# Antibody variants against a STAS/SEC14 domain-containing protein

The target was a STAS/SEC14 domain-containing protein from Celeribacter baekdonensis.

Target sequence: MIRIDTLNDTALAVTLEGNITSDDIKVVETALEPMLQRPAPYGLMVDLTGFSDFTAGALFEDFRYEMSLIRRWNEFHHMSIVTDRNWVGTWVGMIQPLFPKIEIKLFGPDQRAEARAFAASVTSAPVT

Starting Fv, numbered sequentially along each chain: VH: EVQLQQSGPDLVKPGASVKISCKTSGYTFTDYLMHWVKQSHGKSLEWIGGIFPLTDKASYNQKFKDKATMTVDKSSSTGYMELRSLTSEDSAVYYCTRGLSGFIPAFVFAYWGQGTLVTVSS VL: DIQMTQTTSSLSASLGDRVTITCSASQGIDKGLNWYQQKPDGTVKLLIYYASKLQSGVPSRFSGSGSGTDYSLTISNLEPEDIATYYCQQDYSPPFTFGGGTKLEIK

Structure prediction before any mutation:
């Protein structure tokens, strides 16, 4: 299951709970569409604390959707990740060069308010 | 079909280096982490590290950071691991593995090469 | 580092038996536990991930369970092809560590 919270006009919070299906990924796609109509930059919070796994169909749908956004990822300037799993930092270090304009911060489950604030604090910046 | 084909066995002298190759097929090489795992005779498996071919970024088990260097060649879909300053403690079978998913989860070792025996003669 | 312990290094069982292999972690790993099968020829394959999720192509006679620090792998109807060494591995915190293995043999 995926829960979406709108933080402001340019920021969303996405909470993953249990097994994530293809329909759950489509919920994220639908929620992002209105925000992506607004001028960049955007903020995103992803809460992984309740996450179990993706179904095979969800893995394929997620990959397809992420590839559809490949030219827009650097429009997300603030990303917060809420997790209690220590491996996430290792993985973020490996992918960071793909997203040079994204500031990624990790937060514990007791720091959700700070994580939401970071994602929501994205501001319009001069295009460079 | 996902395949990881490793280079053949090596017999090397103490103090030398060895470079093991892992040629992949059946998937997009740059979409998944490649990991390396050591198995000493009569001992458990040890994670050496992982590398993301798309970014060339690696993370190492601290135990191996001064021993192993992982690299990739995206044009040939091949990963490499070099072991340096070899001692008898480095005699083992070495496996390359591919992560289950390109993003999450990345540290589930879903597909394995056949293993490469490295023997360090004294 | 998180130490993974498989206290039983060797098991003997008969064809058709239900076999359970255990694995414990030195701290909670929140189901970040995977099971691997290594055949005598050295071939390794993933059986179970996230404590209980069956990898594609793995027979349904394999199952996993557990939480916190204590995990198990069950084979519900032992077949000749199941003769192997079984390893647990945690993916919760680097370095990602393995158990010592449990060798399964036919009586």
């Amino acid at each position: 299951m995926i829960r979406i919270d709108t933080l402001n006009d340019t920021a969303l919070a996405v909470t993953l709970e249990g097994n994530i299906t293809s329909d759950d990924i489509k919920v994220v796609e639908t929620a992002l569409e209105p925000m992506l109509q607004r001028p960049a930059p955007y903020g995103l919070m992803v809460d992984l604390t309740g996450f179990s796994d993706f179904t095979a169909g969800a893995l394929f749908e997620d990959f397809r959707y992420e590839m559809s956004l490949i030219r827009r990822w650097n429009e997300f300037h603030h990303m917060s990740i809420v997790t209690d799993r220590n491996w996430v930092g290792t993985w973020v270090g490996m992918i960071q060069p793909l997203f040079p304009k994204i500031e990624i911060k990790l937060f514990g489950p007791d720091q959700r308010a700070e994580a939401r604030a970071f994602a929501a604090s994205v501001t319009s910046a001069p295009v460079t | 079909e996902v395949q990881l084909q490793q280079s053949g066995p090596d017999l090397v002298k103490p103090g030398a280096s060895v470079k093991i190759s892992c040629k992949t097929s059946g998937y997009t090489f740059t979409d998944y982490l490649m990991h390396w795992v050591k198995q000493s005779h009569g001992k458990s498996l040890e994670w050496i590290g992982g590398i993301f071919p798309l970014t060339d970024k690696a993370s190492y088990n601290q135990k191996f950071k001064d021993k192993a260097t992982m690299t990739v060649d995206k044009s040939s879909s091949t990963g490499y691991m070099e072991l340096r300053s070899l001692t008898s403690e480095d005699s083992a079978v070495y496996y390359c593995t591919r992560g289950l998913s390109g993003f999450i989860p990345a540290f589930v070792f879903a597909y394995w090469g056949q293993g490469t025996l490295v023997t360090v003669s004294s | 580092d998180i130490q993974m312990t498989q206290t039983t290094s060797s098991l003997s069982a008969s064809l058709g038996d239900r076999v359970t292999i255990t694995c414990s972690a030195s701290q909670g790993i929140d189901k970040g536990l995977n099971w691997y099968q290594q055949k005598p020829d050295g071939t390794v394959k993933l059986l179970i991930y996230y404590a209980s999720k069956l990898q594609s192509g793995v027979p349904s006679r394999f199952s996993g369970s557990g939480s916190g620090t204590d995990y198990s792998l069950t084979i519900s109807n032992l077949e000749p092809e199941d003769i192997a060494t079984y390893y647990c591995q945690q993916d919760y915190s680097p370095p990602f560590t393995f158990g010592g293995g449990t060798k399964l043999e036919i009586k």

All structures and binding effects described here were computed, not measured.

## Heavy L33R/L54G

Heavy L33, in CDR-H1, lay against target M94, and heavy L54, in CDR-H2, against target L98. Replacing them with arginine and glycine was predicted to impair binding severely, and no reliable complex emerged. Either a charge beside methionine or the loss of a leucine contact could have been responsible.

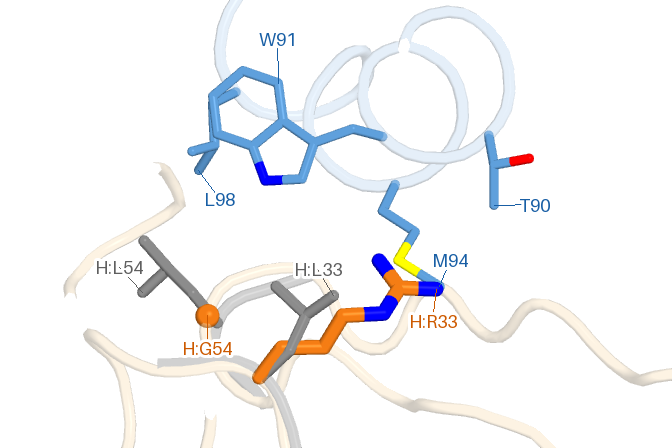
Heavy L33R/L54G overlaid on the earlier pose near target M94 and L98, with old side chains gray, new ones orange and target residues blue. The close-ups each come from a single predicted structure, whose polar contacts are dashed; a bond that most other predictions lack is treated as absent in the text.

## Light P94I

Light P94, in CDR-L3, rested on target N86 and W87. With isoleucine there, predicted affinity rose, and the variant became the current lead. Light I94 packed against target W87 and T90 and made a backbone hydrogen bond to N86. Proline lacks an amide hydrogen and restricts the backbone, so removing it probably let the loop bond to this part of the target.

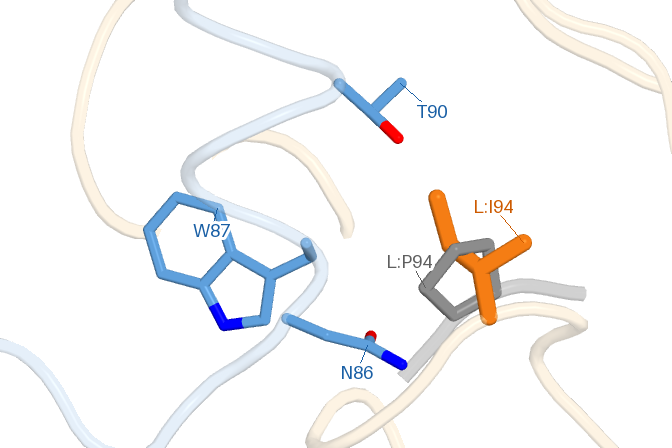
Light P94I with target N86, W87 and T90.

## Heavy F103M

In the current lead, heavy F103 of CDR-H3 contacted target F54 and W91. Methionine left predicted affinity essentially unchanged and was not kept. It lay against target F63 and made a backbone hydrogen bond to W91, suggesting that a flexible hydrophobe could stand in for the ring.

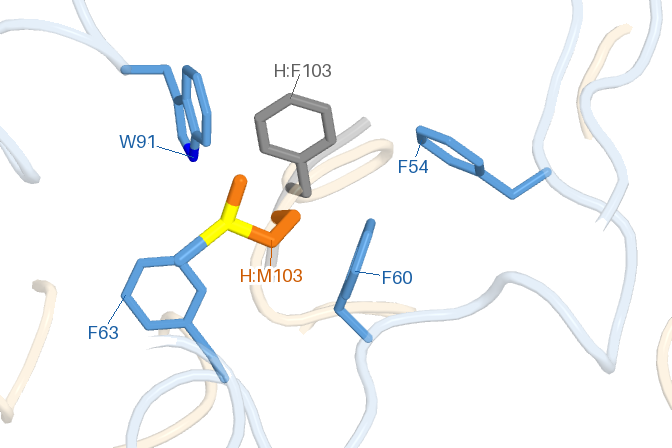
Heavy F103M with target F54, F63 and W91.

## Heavy F52K

Heavy F52, in CDR-H2, covered target M94 and I95. The lysine variant was far inferior by the score and could not be placed on the target with confidence. This nonpolar patch probably offered nothing to compensate a buried charge.

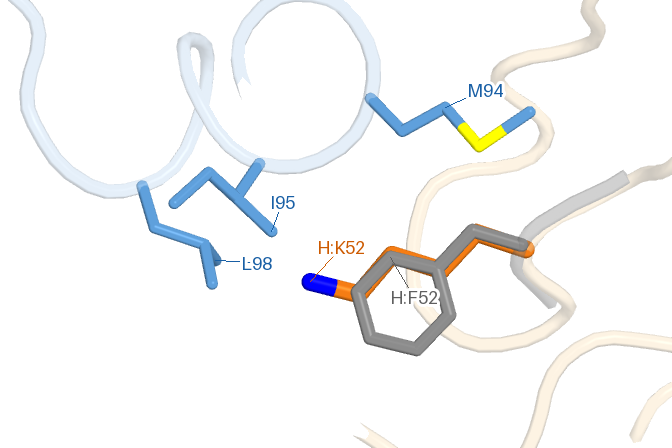
Heavy F52K overlaid on the earlier pose near target M94, I95 and L98.

## Heavy G50I

Heavy G50, also in CDR-H2, only grazed target M94. When it became isoleucine, predicted affinity fell. The new side chain did reach M94, but heavy I104 lost contact with target F51. The added bulk may have displaced CDR-H3, costing more than it gained.

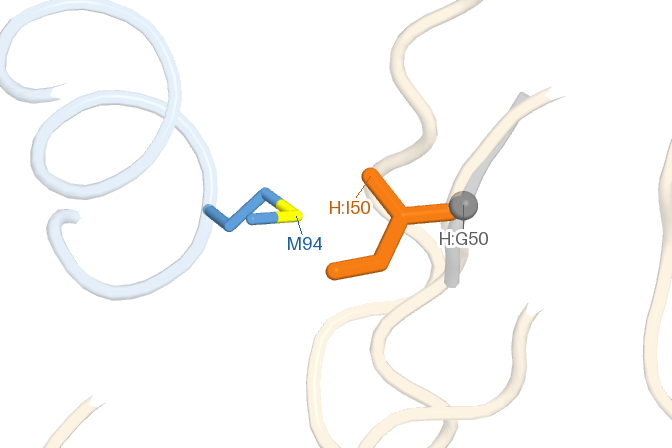
Heavy G50I beside target M94.

## Heavy T30D and light S93H

Heavy T30, in CDR-H1, had no persistent target contact, while light S93, in CDR-L3, hydrogen-bonded to target N86. Substituting aspartate and histidine was predicted to improve binding, and both were carried into the current lead.

Light H93 bonded to the backbone of target D84 and lay along R85 and N86. Neighboring light Y92 gained a hydrogen bond to D84, and heavy F103 recovered a backbone bond to target W91. Heavy D30 still made no lasting contact. That made histidine the likelier contributor, although neither substitution was tested alone.

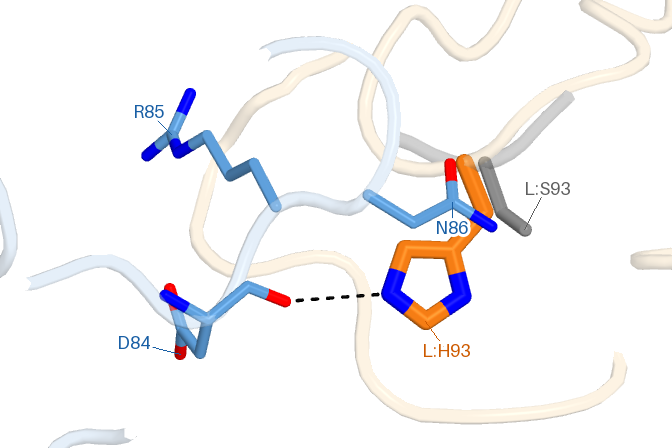
Light S93H with target D84, R85 and N86.

## Heavy I104Y

Heavy I104, in CDR-H3, sat against target F51 and W87. The tyrosine variant was superior by the score and took over as the current lead. Its ring kept both contacts and added target F54, probably filling this aromatic cluster more completely. Heavy L33 and F52 also reached target W91, and heavy Y32 bonded to the backbone of target D62, though light Y49 and K53 lost hydrogen bonds.

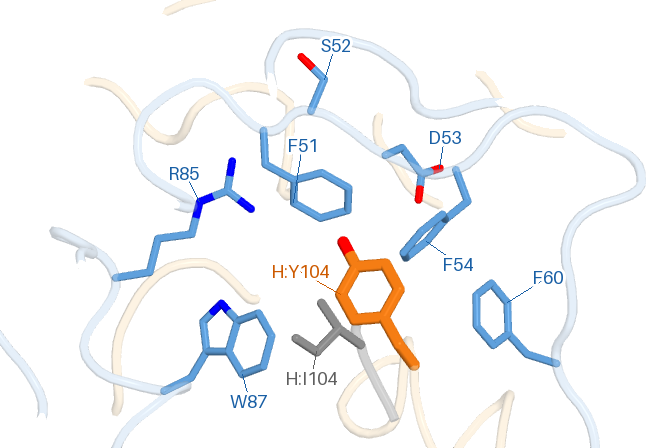
Heavy I104Y among target F51, F54 and W87.

## Heavy A106L

Heavy A106, in CDR-H3, touched target W91. Enlarging it to leucine sent predicted affinity sharply down. Leucine still met W91, but heavy T28 and D31 lost their contacts with target D62. The space probably suited only a small residue, with a larger one shifting the heavy chain on the target.

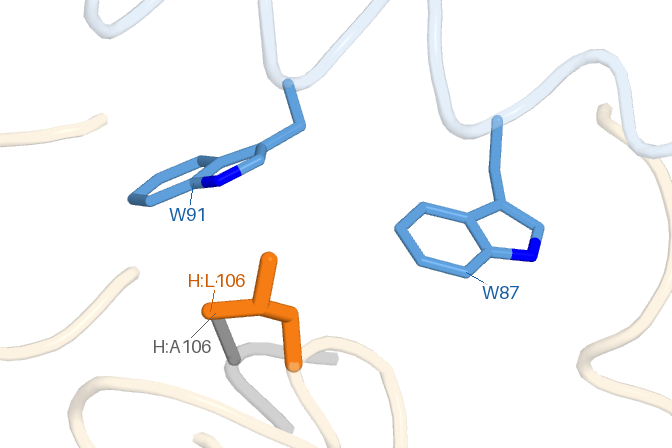
Heavy A106L with target W87 and W91.

## Heavy A58L

Heavy A58, in CDR-H2, made only glancing contact with target M94. Leucine here was predicted to impair binding greatly. It engaged M94 no better, and although heavy Y104 gained a bond to the backbone of target S52, heavy T28, D31 and Y32 lost contacts with target D62. The local contacts did not explain this distant change.

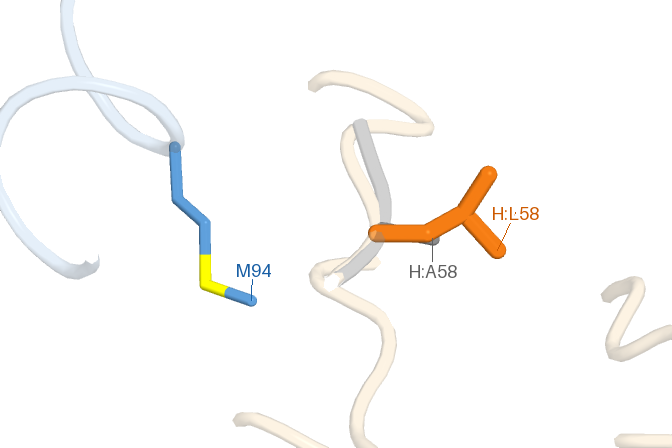
Heavy A58L near target M94.

## Light I94T

Light I94 packed against target W87 and T90 and bonded to N86 through its backbone. Threonine was about equal by the score, so isoleucine stayed. Light T94 kept the backbone bond and the T90 contact, giving up W87 for another hydrogen bond to N86. This fitted the idea that the backbone mattered more here than a hydrophobic side chain.

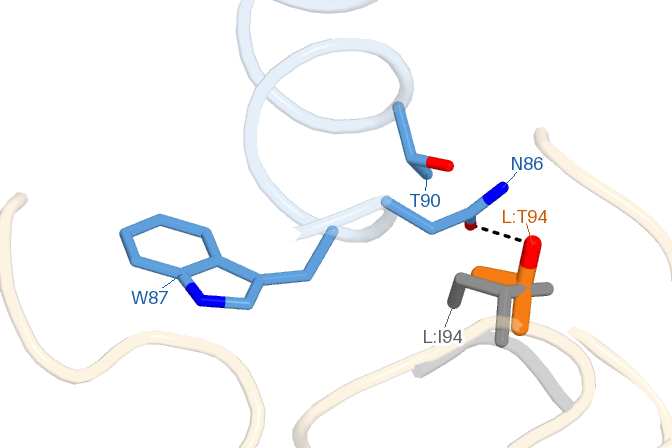
Light I94T with target N86, W87 and T90.

## Light H93Q

Light H93 bonded to the backbone of target D84 and rested on R85 and N86. Predicted affinity hardly moved with glutamine, and histidine was retained. Glutamine preserved the D84 bond and the N86 contact, so a polar donor of similar reach appeared sufficient.

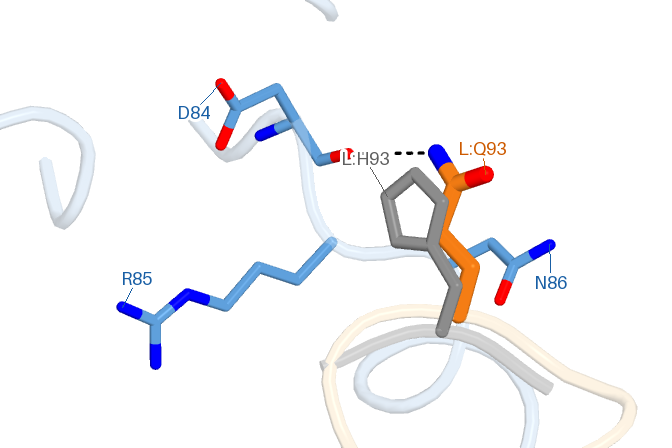
Light H93Q with target D84, R85 and N86.

## Light H93Y

The same histidine, lying along target D84 to N86, was next changed to tyrosine. Predicted affinity fell steeply. Light Y93 touched only target N86, light Y92 lost its bond to target D84, and light Y50 let go of target S52. Tyrosine was probably too long and rigid to present a donor where histidine and glutamine could.

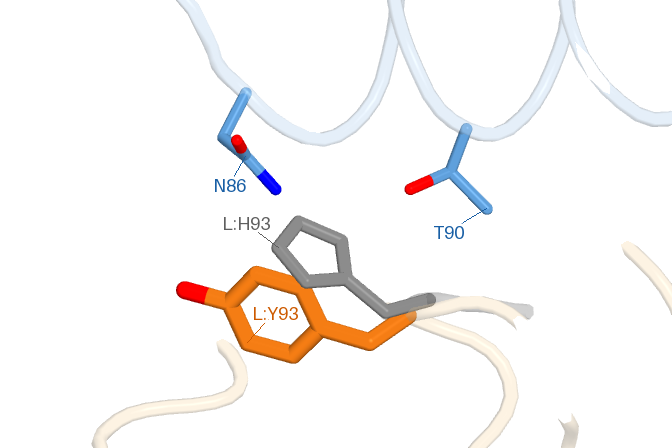
Light H93Y near target N86 and T90, with the old binder overlaid on the new pose.

## Heavy A106L and light H93S

This variant combined leucine at heavy A106, against target W91, with a return to serine at light H93, against target D84 to N86. It was far inferior to the current lead by the score. Serine bonded to N86 instead of D84, leucine stayed on W91, and heavy T28 and D31 again left target D62. Heavy A106L had been very damaging alone, so the result said little about serine.

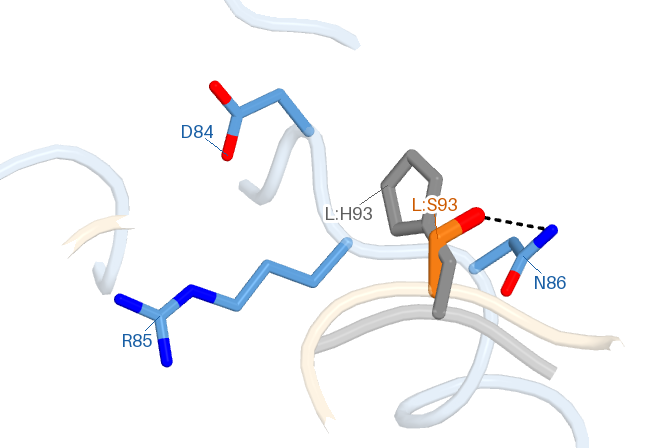
Light H93S with target D84, R85 and N86.

## Heavy S101G and light H93S

Heavy S101, in CDR-H3, contacted target F60. It became glycine, while light H93, the partner of target D84, became serine. Together they were predicted to impair binding heavily. Glycine made no lasting contact, serine only touched target N86, and heavy T28 and D31 lost target D62. A looser CDR-H3 and a weaker hold on D84 could each have contributed.

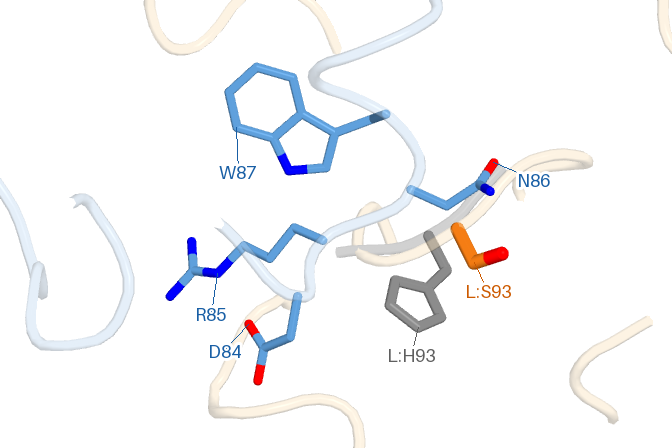
Light H93S with target D84, R85, N86 and W87.

## Light H93S/F96P

Light F96, in CDR-L3, lay against target W87, near the contact between light H93 and target D84. With proline and serine in their respective places, predicted affinity dropped sharply. Proline did not hold onto the target, serine bonded to N86, and heavy L33, F52 and F107 all lost target W91. Removing the ring may have unsettled packing around both tryptophans, though its effect could not be separated from that of serine.

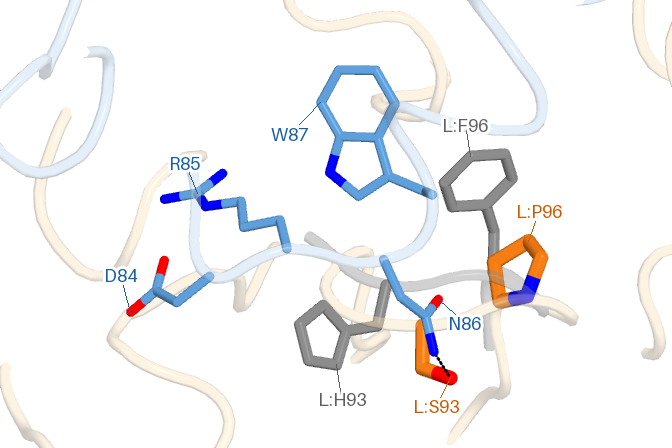
Light H93S/F96P with target D84, R85, N86 and W87.

## Heavy F107R

Heavy F107, in CDR-H3, spanned target W87 and W91. Arginine was predicted to impair binding drastically, and no dependable pose was found. Arginine can stack on tryptophan, but here the cost of burying its charge probably outweighed that possibility.

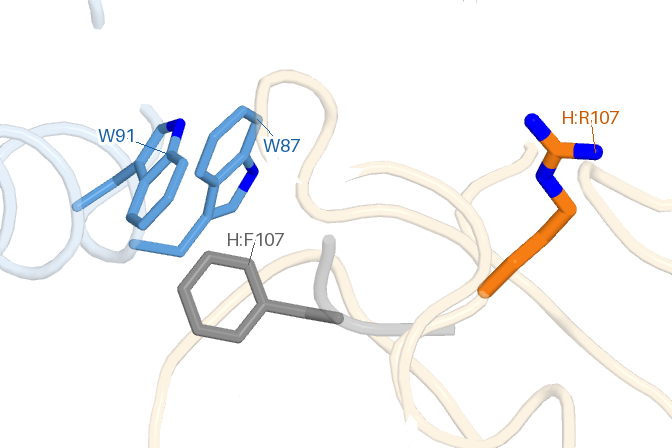
Heavy F107R overlaid on the earlier pose near target W87 and W91.

## Heavy G102R and light I94L

Heavy G102, in CDR-H3, shared a backbone-to-backbone hydrogen bond with target E61, and light I94 engaged target N86, W87 and T90. The variant with arginine and leucine was inferior by the score. Leucine reproduced the isoleucine contacts, whereas arginine lay on target F63 without the E61 bond, and heavy T28 and D31 lost target D62. Losing glycine's close backbone approach seemed the likelier cause, but it was not isolated.

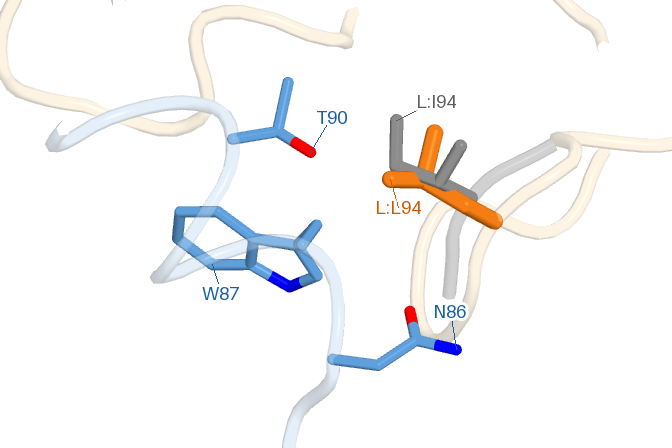
Light I94L with target N86, W87 and T90.

## The final design and what the target favored

The best design carried heavy T30D/I104Y and light S93H/P94I. It was far superior to the starting Fv by the score, and its interface was predicted with confidence.

Final sequence: VH: EVQLQQSGPDLVKPGASVKISCKTSGYTFDDYLMHWVKQSHGKSLEWIGGIFPLTDKASYNQKFKDKATMTVDKSSSTGYMELRSLTSEDSAVYYCTRGLSGFYPAFVFAYWGQGTLVTVSS VL: DIQMTQTTSSLSASLGDRVTITCSASQGIDKGLNWYQQKPDGTVKLLIYYASKLQSGVPSRFSGSGSGTDYSLTISNLEPEDIATYYCQQDYHIPFTFGGGTKLEIK

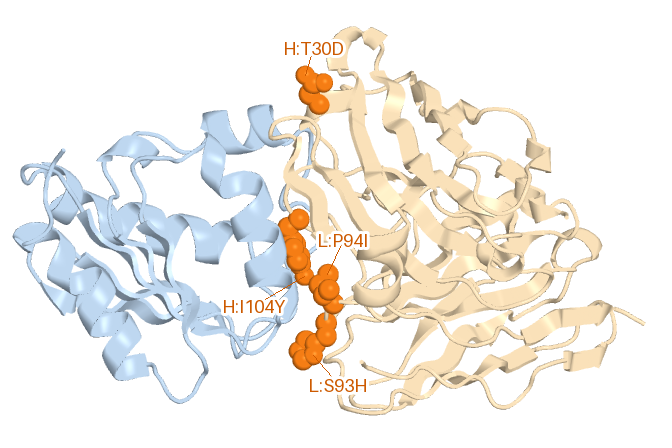
The final complex, with the target pale blue, the binder pale orange and side chains that differ from the start as orange spheres.

The predictions favored a hydrophobic, largely aromatic center over target W87, W91, M94 and I95, supplied by heavy L33, F52 and F107 and light F96. Tyrosine was preferred to isoleucine at heavy 104, against target F51, F54 and W87, while heavy 103 accepted phenylalanine or methionine.

Along target D84 to N86, they favored a medium-sized donor at light 93, histidine or glutamine, and a residue with a free backbone amide at light 94, such as isoleucine or threonine. At the other polar edge, the best design held target D62 with heavy T28, D31 and Y32, and target E61 with the backbone of heavy G102. Several poorer variants lost D62 contacts.

The predictions argued against positive charge at heavy 52 and 107, extra bulk at heavy 50, 58 and 106, tyrosine at light 93 and proline at light 94. Heavy L33, L54, S101 and G102 and light F96 were changed only in unfavorable pairs, so the case for keeping each was more tentative.